# Reshaping a minibinder against a Planctomycetia phosphoesterase

The target is a phosphoesterase from Planctomycetia, possibly a single domain of it: MKLGILSDTHGNIENTKRAMDIFRLHGVSEIIHCGDVGSAEVVKILAEIPCHFVFGNTDMPGTIRKAVLEAGQTCWDYLGTIEREGSQIAFLHGHDWRTLEELVQSGRFQLICTGHTHEFHWMIHGETKLLNPGALHRTAAPSVAILKLPELQVELERV

The starting design is an 83-residue minibinder: NPMTPEELRARAAELERRVDELMAEVRADPGAKHAKFTMSLAQQAKRQAEKVRADPDGDMADLVENMLEDVKRFLERARRARQ

Structure prediction before any mutation:
């Protein structure tokens, strides 16, 4: 299966729509948004595919939670965890390095998805993979990631 | 009082200096349990500091200060781990 991973949309409608088109083209069946959503309209655009949300450091939690629930999607507040095709996957915004380090140290997750830094990043630490899909706003190179399971193979897509 | 562009640039420069110290500590003990993870976070923080220093956007002040706090905490731990 394929997961679409994006972050730091900051209310950028145009780039969110472009990202959604990329996800549909690649046959993405589920989306993870790693925070700094920025507006309810971003939620509505992404909600055509099953989608998971966490809060970033710039989000207004009550506003974002309401939009996610109204769209029939899943809001995890600050830390989400799912299991797909044998992989334990955590996702959080990543602005709290202590929480992120604790998740890595736990050894419980094959993949941890973050945002916050606005930079694509892919790293292997032991058996844990760390992914940042980049940002859709405040960047010269807007990007999303497509993750293929069960292989845990990542593809960077420029938006 | 919001931070001026010059003040934010100075804070971003401070972040770069602290990141360089952290990277040096990590390189001095590459066998430490979390060396590769800590280096990755440090490199990301450095790239953000460089961007803010080049184009100081007031909206980035909280990011810079949060990263400074984290880098200082990690630096202290890296020094203890080498004892």
């Amino acid at each position: 299966m394929k997961l679409g991973i994006l972050s730091d949309t900051h209310g950028n409608i145009e780039n969110t729509k472009r990202a959604m088109d990329i996800f549909r083209l690649h046959g993405v069946s589920e989306i993870i948004h790693c925070g700094d959503v920025g507006s309810a309209e971003v939620v509505k655009i992404l909600a055509e595919i099953p989608c998971h949300f966490v809060f970033g450091n710039t989000d207004m939690p009550g506003t974002i939670r309401k939009a996610v629930l109204e769209a029939g999607q899943t809001c995890w507040d600050y830390l989400g965890t799912i299991e797909r095709e044998g992989s334990q996957i955590a996702f959080l915004h990543g602005h709290d390095w202590r929480t992120l380090e604790e998740l890595v140290q736990s050894g419980r997750f094959q993949l941890i998805c973050t945002g916050h830094t606005h930079e694509f990043h892919w790293m292997i630490h032991g058996e844990t993979k760390l992914l940042n899909p980049g940002a859709l706003h405040r960047t010269a190179a807007p990007s999303v990631a497509i993750l293929k399971l069960p292989e845990l193979q990542v593809e960077l897509e420029r938006v | 009082n919001p931070m001026t562009p010059e003040e934010l640039r100075a804070r971003a420069a401070e972040l770069e200096r602290r990141v360089d110290e952290l990277m040096a500590e990590v390189r001095a003990d590459p066998g430490a349990k979390h060396a590769k993870f800590t280096m990755s976070l440090a490199q990301q923080a450095k790239r953000q500091a460089e961007k803010v220093r080049a184009d100081p956007d007031g909206d980035m002040a909280d990011l810079v200060e949060n990263m400074l706090e984290d880098v200082k905490r990690f630096l202290e731990r890296a020094r203890r781990a080498r004892q």

The target's site includes a helix bearing Trp97, Arg98, Glu101 and Gln105, and strands bearing His121, Met123 and His125. Loops contribute His95, Asp96, His116, Thr117, Glu119 and Arg138. The binder meets this surface with its second and third helices.

All structures and binding outcomes here come from computation, and none has been checked by measurement. Each variant is made from the best design so far, called the working design, and compared with it.

## 1. Lys33Arg

The binder's Lys33 lies in a loop and has no steady target contact. Carrying Lys33Arg, the binder is predicted to bind like the working design. The arginine only grazes the target's Gln105, apparently too little to matter, and lysine stays.

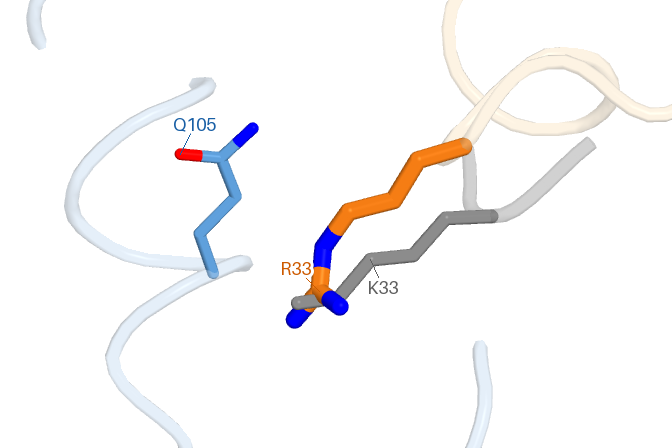
Lys33Arg near Gln105, with the old side chain gray, the new one orange and the target's residues blue. Dashes in these pictures mark polar contacts in a single prediction; the text goes by what most predictions agree on, which may be fewer bonds.

## 2. Lys51Arg

Lys51, in the binder's second helix, forms a salt bridge with the target's Glu119. Lys51Arg is likely a wash for predicted binding. Arginine keeps the charge but hardly reaches Glu119, suggesting that this bridge contributes little. Lysine stays.

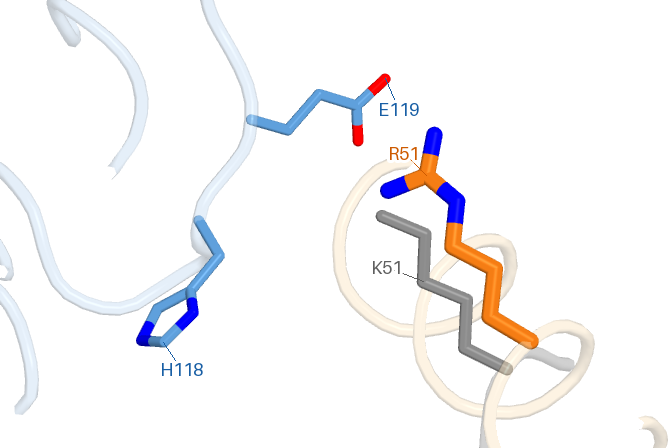
Lys51Arg beside the target's His118 and Glu119.

## 3. Lys36Pro, Ser40Asp and Leu41Gln

These changes fall in the binder's second helix. Lys36 brushes the target's Met123, Ile124 and His125; Ser40 hydrogen-bonds to His121 and rests on Met123; Leu41 lies against Trp97. The computed read is a large gain in affinity, and this variant becomes the working design.

Pro36 just skims His125. Asp40 keeps the serine's contacts, and also hydrogen-bonds to and packs against His125. Gln41 still lies on Trp97 and adds a hydrogen bond to it. Elsewhere, the binder's His34 gains a hydrogen bond to the target's Glu101, Gln44 switches its bond from Thr117 to His121, and Phe37 leaves Leu130. The richer polar network plausibly helps, but this variant cannot apportion the credit.

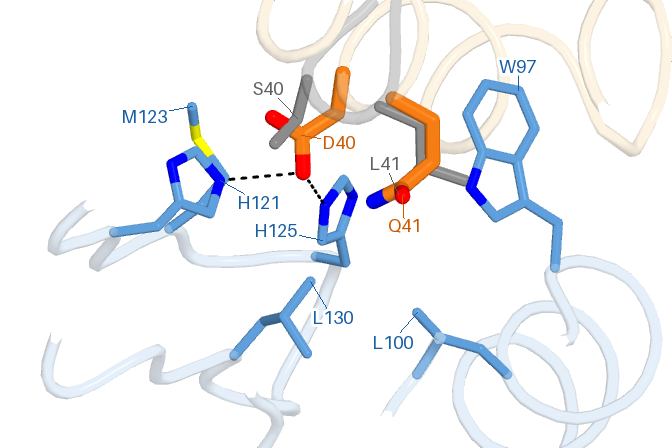
Ser40Asp and Leu41Gln with the target's Trp97, His121, Met123 and His125.

## 4. Asp62Pro

Asp62, in the binder's third helix, has no lasting target contact. With Asp62Pro, predicted binding matches the working design. Proline lightly touches the target's Arg138, and the binder's Gln44 regains its bond to Thr117. Proline often disrupts helices, but may be tolerated this near a helix's start. The change is dropped.

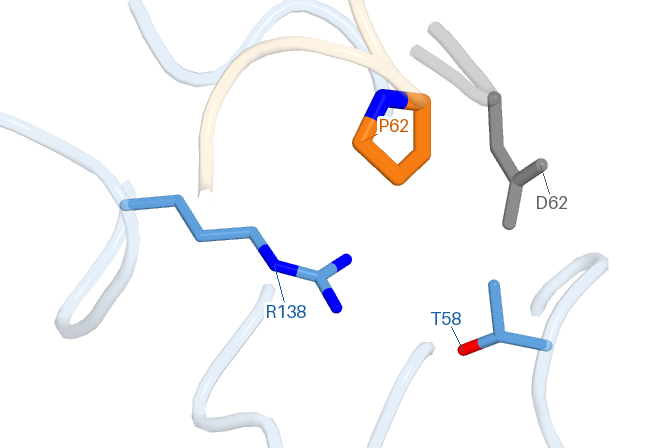
Asp62Pro near the target's Thr58 and Arg138.

## 5. Asn66Ser

Asn66, in the binder's third helix, rests against the target's His116. Asn66Ser is predicted to be a large improvement and is carried forward.

Serine hydrogen-bonds to His116 and the backbone of His95. The binder also gains contacts from Gln48 to the target's Glu119 and from Asp62 to Thr58, plus a salt bridge from Asp59 to Arg138. The shorter side chain probably places its hydroxyl where asparagine could not bond, and may let the helix settle closer.

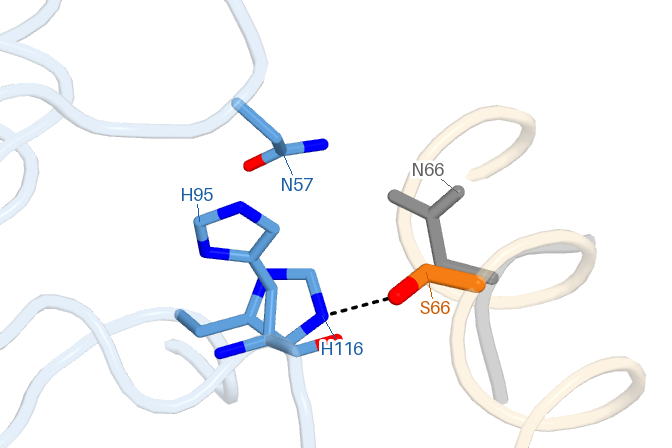
Asn66Ser with the target's Asn57, His95 and His116.

## 6. Gln44Asn

Gln44, in the binder's second helix, packs against and hydrogen-bonds to the target's His121. The modelled verdict on Gln44Asn is a probable loss in affinity. Asparagine offers the same amide on a chain one carbon shorter, and merely rests on Thr117. Reaching His121 seems to need the extra length, so glutamine stays.

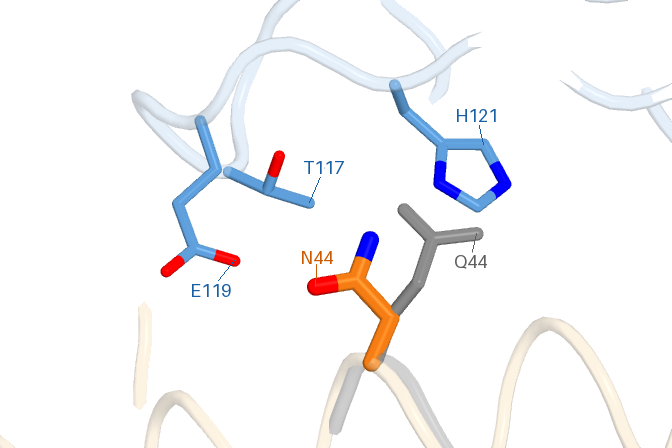
Gln44Asn among the target's Thr117, Glu119 and His121.

## 7. Arg77Leu

Arg77, in the binder's third helix, forms a salt bridge with the target's Glu101. Carrying Arg77Leu, the binder is expected to bind worse than the working design. Leucine only brushes the target's Arg98, and the binder's Arg73 stops packing against that residue. A charge pair is traded for almost nothing, which likely explains the loss. Arginine stays.

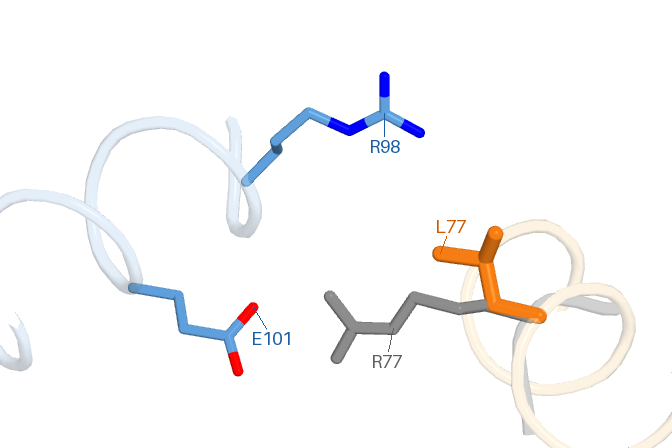
Arg77Leu near the target's Arg98 and Glu101.

## 8. Gln41Phe

In the current working design, the binder's Gln41 packs against the target's Trp97. Gln41Phe is likely a major setback for predicted binding and is discarded.

Phenylalanine also lies on Trp97, but the binder's His34, Ala45 and Gln48 lose their packing on the target's Gln105, Trp97 and Glu119, respectively. Pairing aromatic rings often helps, yet losses spread along the helix suggest that this rigid ring pushes it out of place.

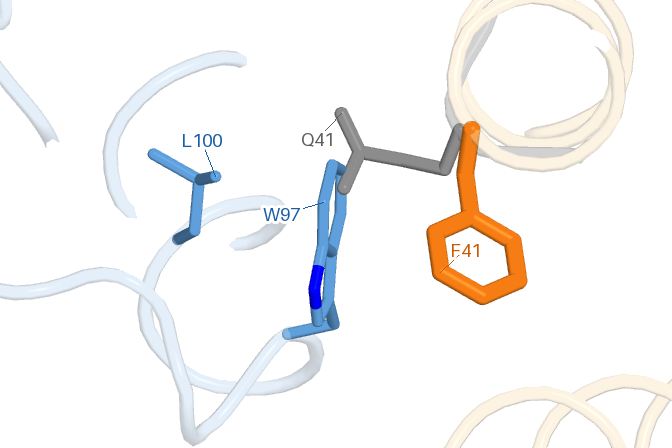
Gln41Phe beside the target's Trp97 and Leu100.

## 9. Asp70Asn

Asp70, in the binder's third helix, packs on the target's Trp97 and hydrogen-bonds to its backbone, while sitting near the similarly charged Asp96. The computed read on Asp70Asn is a probable gain in affinity, and it joins the working design.

Asparagine keeps the Trp97 contacts and adds a hydrogen bond to the His95 backbone, although the binder's Asp62 slips off the target's Thr58. The amide probably helps by removing repulsion and by donating a hydrogen bond, which a charged carboxylate cannot do.

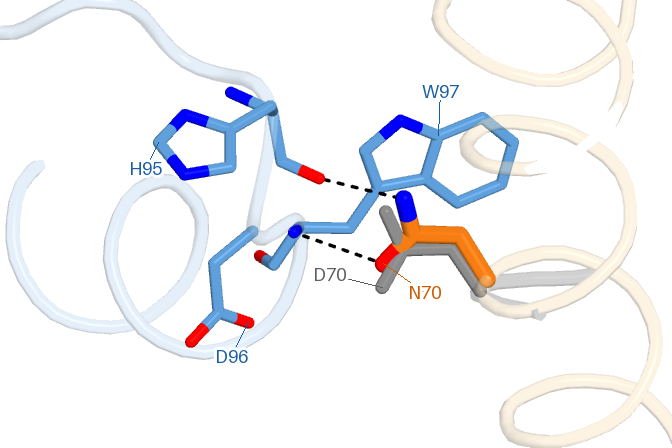
Asp70Asn with the target's His95, Asp96 and Trp97.

## 10. Glu16Leu

Glu16, in the binder's first helix, makes no steady contact with the target. With Glu16Leu, the binder is predicted to bind much as before. Leucine finds no partner either, as expected away from the interface, and the change is dropped.

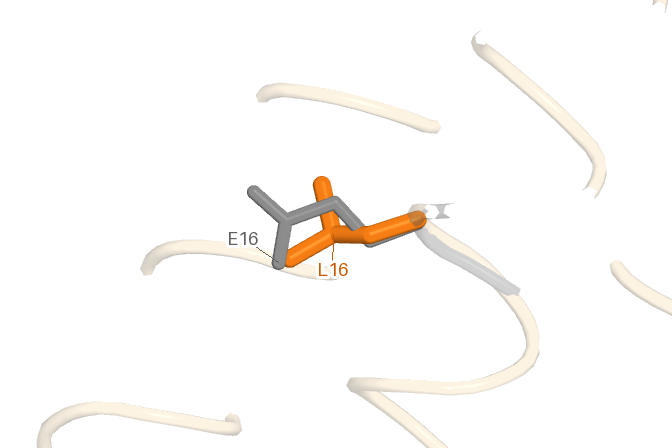
Glu16Leu, with no target residue close enough to be drawn.

## 11. Ala42Leu

Ala42, in the binder's second helix, just touches the target's Trp97. Ala42Leu is predicted to be a severe setback. The variant cannot be placed on the target with confidence, so its contacts offer no explanation. Leucine may crowd the interface or the binder's own core. Alanine stays.

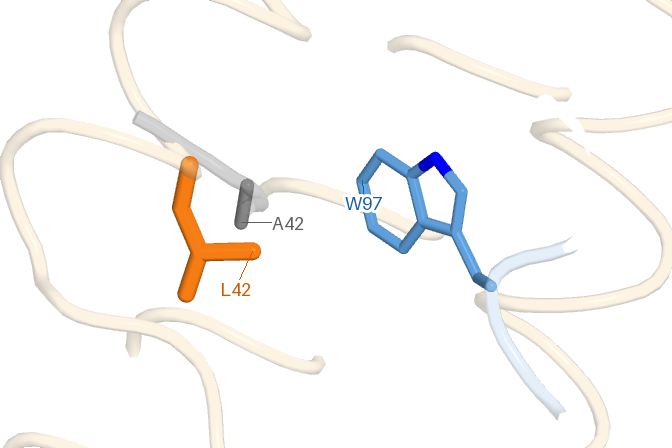
Ala42Leu near the target's Trp97.

## 12. Gln44Glu, Arg73Ser and Arg77Lys

The binder's Gln44 bonds to the target's His121. In the third helix, Arg73 forms a salt bridge with Asp96 and packs against the like-charged Arg98, while Arg77 pairs with Glu101. The modelled verdict is a large loss in affinity, and none of the changes is kept.

Glu44 leaves His121 to bond with and pack on Thr117. Ser73 has no steady contact, while Lys77 preserves the Glu101 bridge. Losing the His121 and Asp96 interactions could explain the result, but no single change can be blamed.

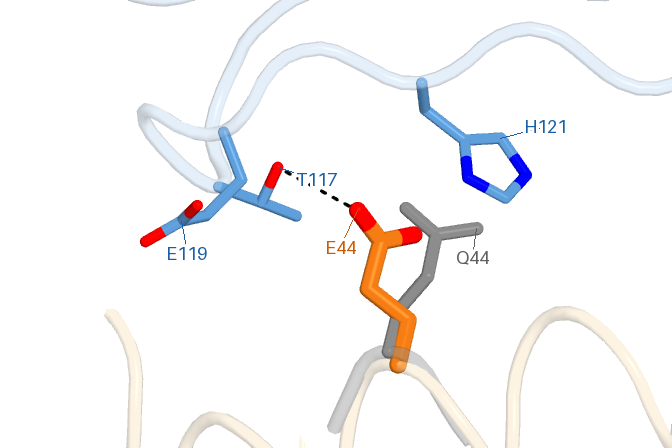
Gln44Glu among the target's Thr117, Glu119 and His121.

## 13. Met67Leu

Met67, in the binder's third helix, lies against the target's Thr117. Carrying Met67Leu, the binder is expected to bind like the working design. Leucine gives up Thr117 and only grazes Trp97, suggesting that the methionine contact is not essential. The working design is unchanged.

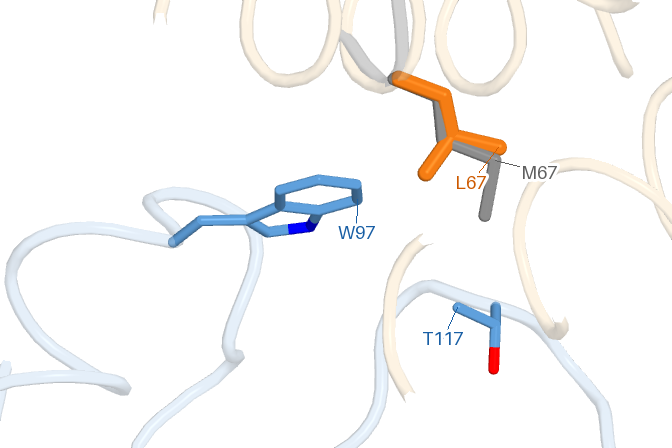
Met67Leu near the target's Trp97 and Thr117.

## 14. Asp40Asn

The binder's Asp40 hydrogen-bonds to the target's His121 and His125, and packs against Met123 and His125. Asp40Asn is likely a major setback for predicted binding, so aspartate stays.

Asparagine keeps His121 and Met123 but loses His125, and the binder's Gln44 loses its bond to His121. With size nearly unchanged, the carboxylate seems to be what matters: both its oxygens accept hydrogen bonds, and its charge may suit the histidines. The same swap that helps near an acid at position 70 hurts here.

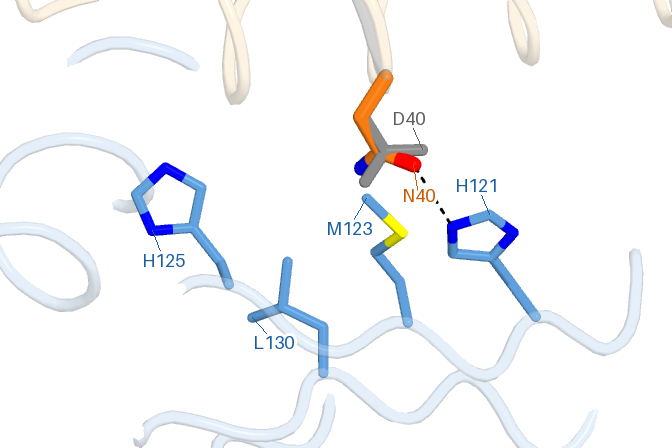
Asp40Asn with the target's His121, Met123, His125 and Leu130.

## 15. Asp57Glu

Asp57 sits in a binder loop without a steady target contact. The computed read on Asp57Glu is probably no real difference in affinity. The longer acid still finds no lasting partner, and the change is dropped.

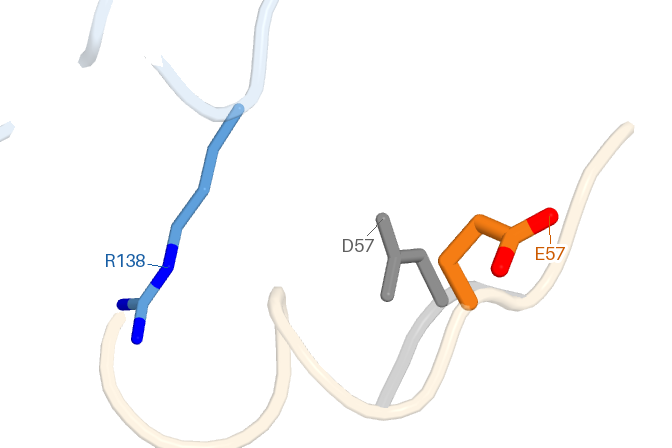
Asp57Glu near the target's Arg138.

## 16. Phe74His

Phe74, in the binder's third helix, lies across the target's Trp97, Arg98 and Glu101. With Phe74His, the binder is predicted to bind worse than the working design. Histidine retains only Trp97, though the binder's Asp62 regains the target's Thr58. The smaller, more polar ring probably covers this surface less well, so phenylalanine stays.

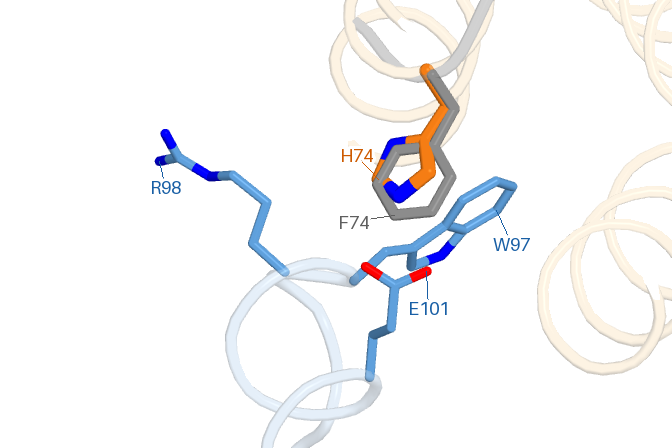
Phe74His against the target's Trp97, Arg98 and Glu101.

## The final design

The best design overall is variant 9, carrying Lys36Pro, Ser40Asp, Leu41Gln, Asn66Ser and Asp70Asn. It is predicted to bind far better than the starting design, with a confidently modelled interface.

Its sequence is: NPMTPEELRARAAELERRVDELMAEVRADPGAKHAPFTMDQAQQAKRQAEKVRADPDGDMADLVESMLENVKRFLERARRARQ

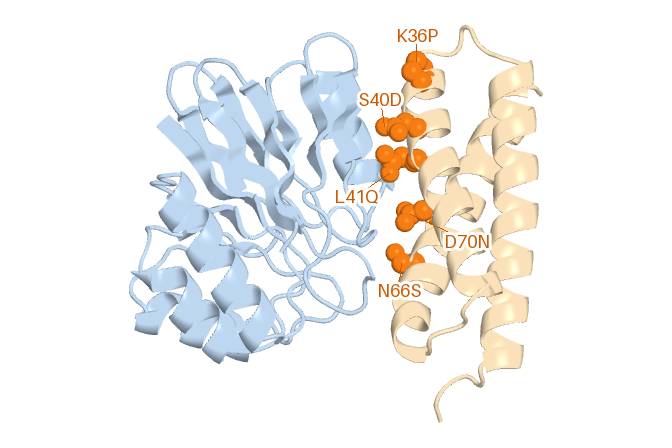
The final complex, with the target pale blue, the binder pale orange and the side chains that differ from the start as orange spheres.

## What this target wants from a binder

The predictions favor polar side chains matched closely to their partners. On the binder's second helix, they favor a carboxylate at position 40 for the target's His121 and His125, and glutamine at 44 to reach His121. On the third, they favor a small hydroxyl at 66 for His95 and His116, and a neutral amide at 70 for the backbone flanking Asp96.

The target's helix appears to want broad coverage from the binder's Phe74 and a positive charge at 77 facing Glu101. The binder's Phe37 also packs there and Arg73 pairs with the target's Asp96, though neither is tested alone.

The predictions argue against added bulk at binder positions 41 and 42 beside the target's Trp97, against neutralizing 40 or shortening 44, and against an acid at 70. The changes tried at binder positions 16, 33, 51, 57, 62 and 67 make little predicted difference.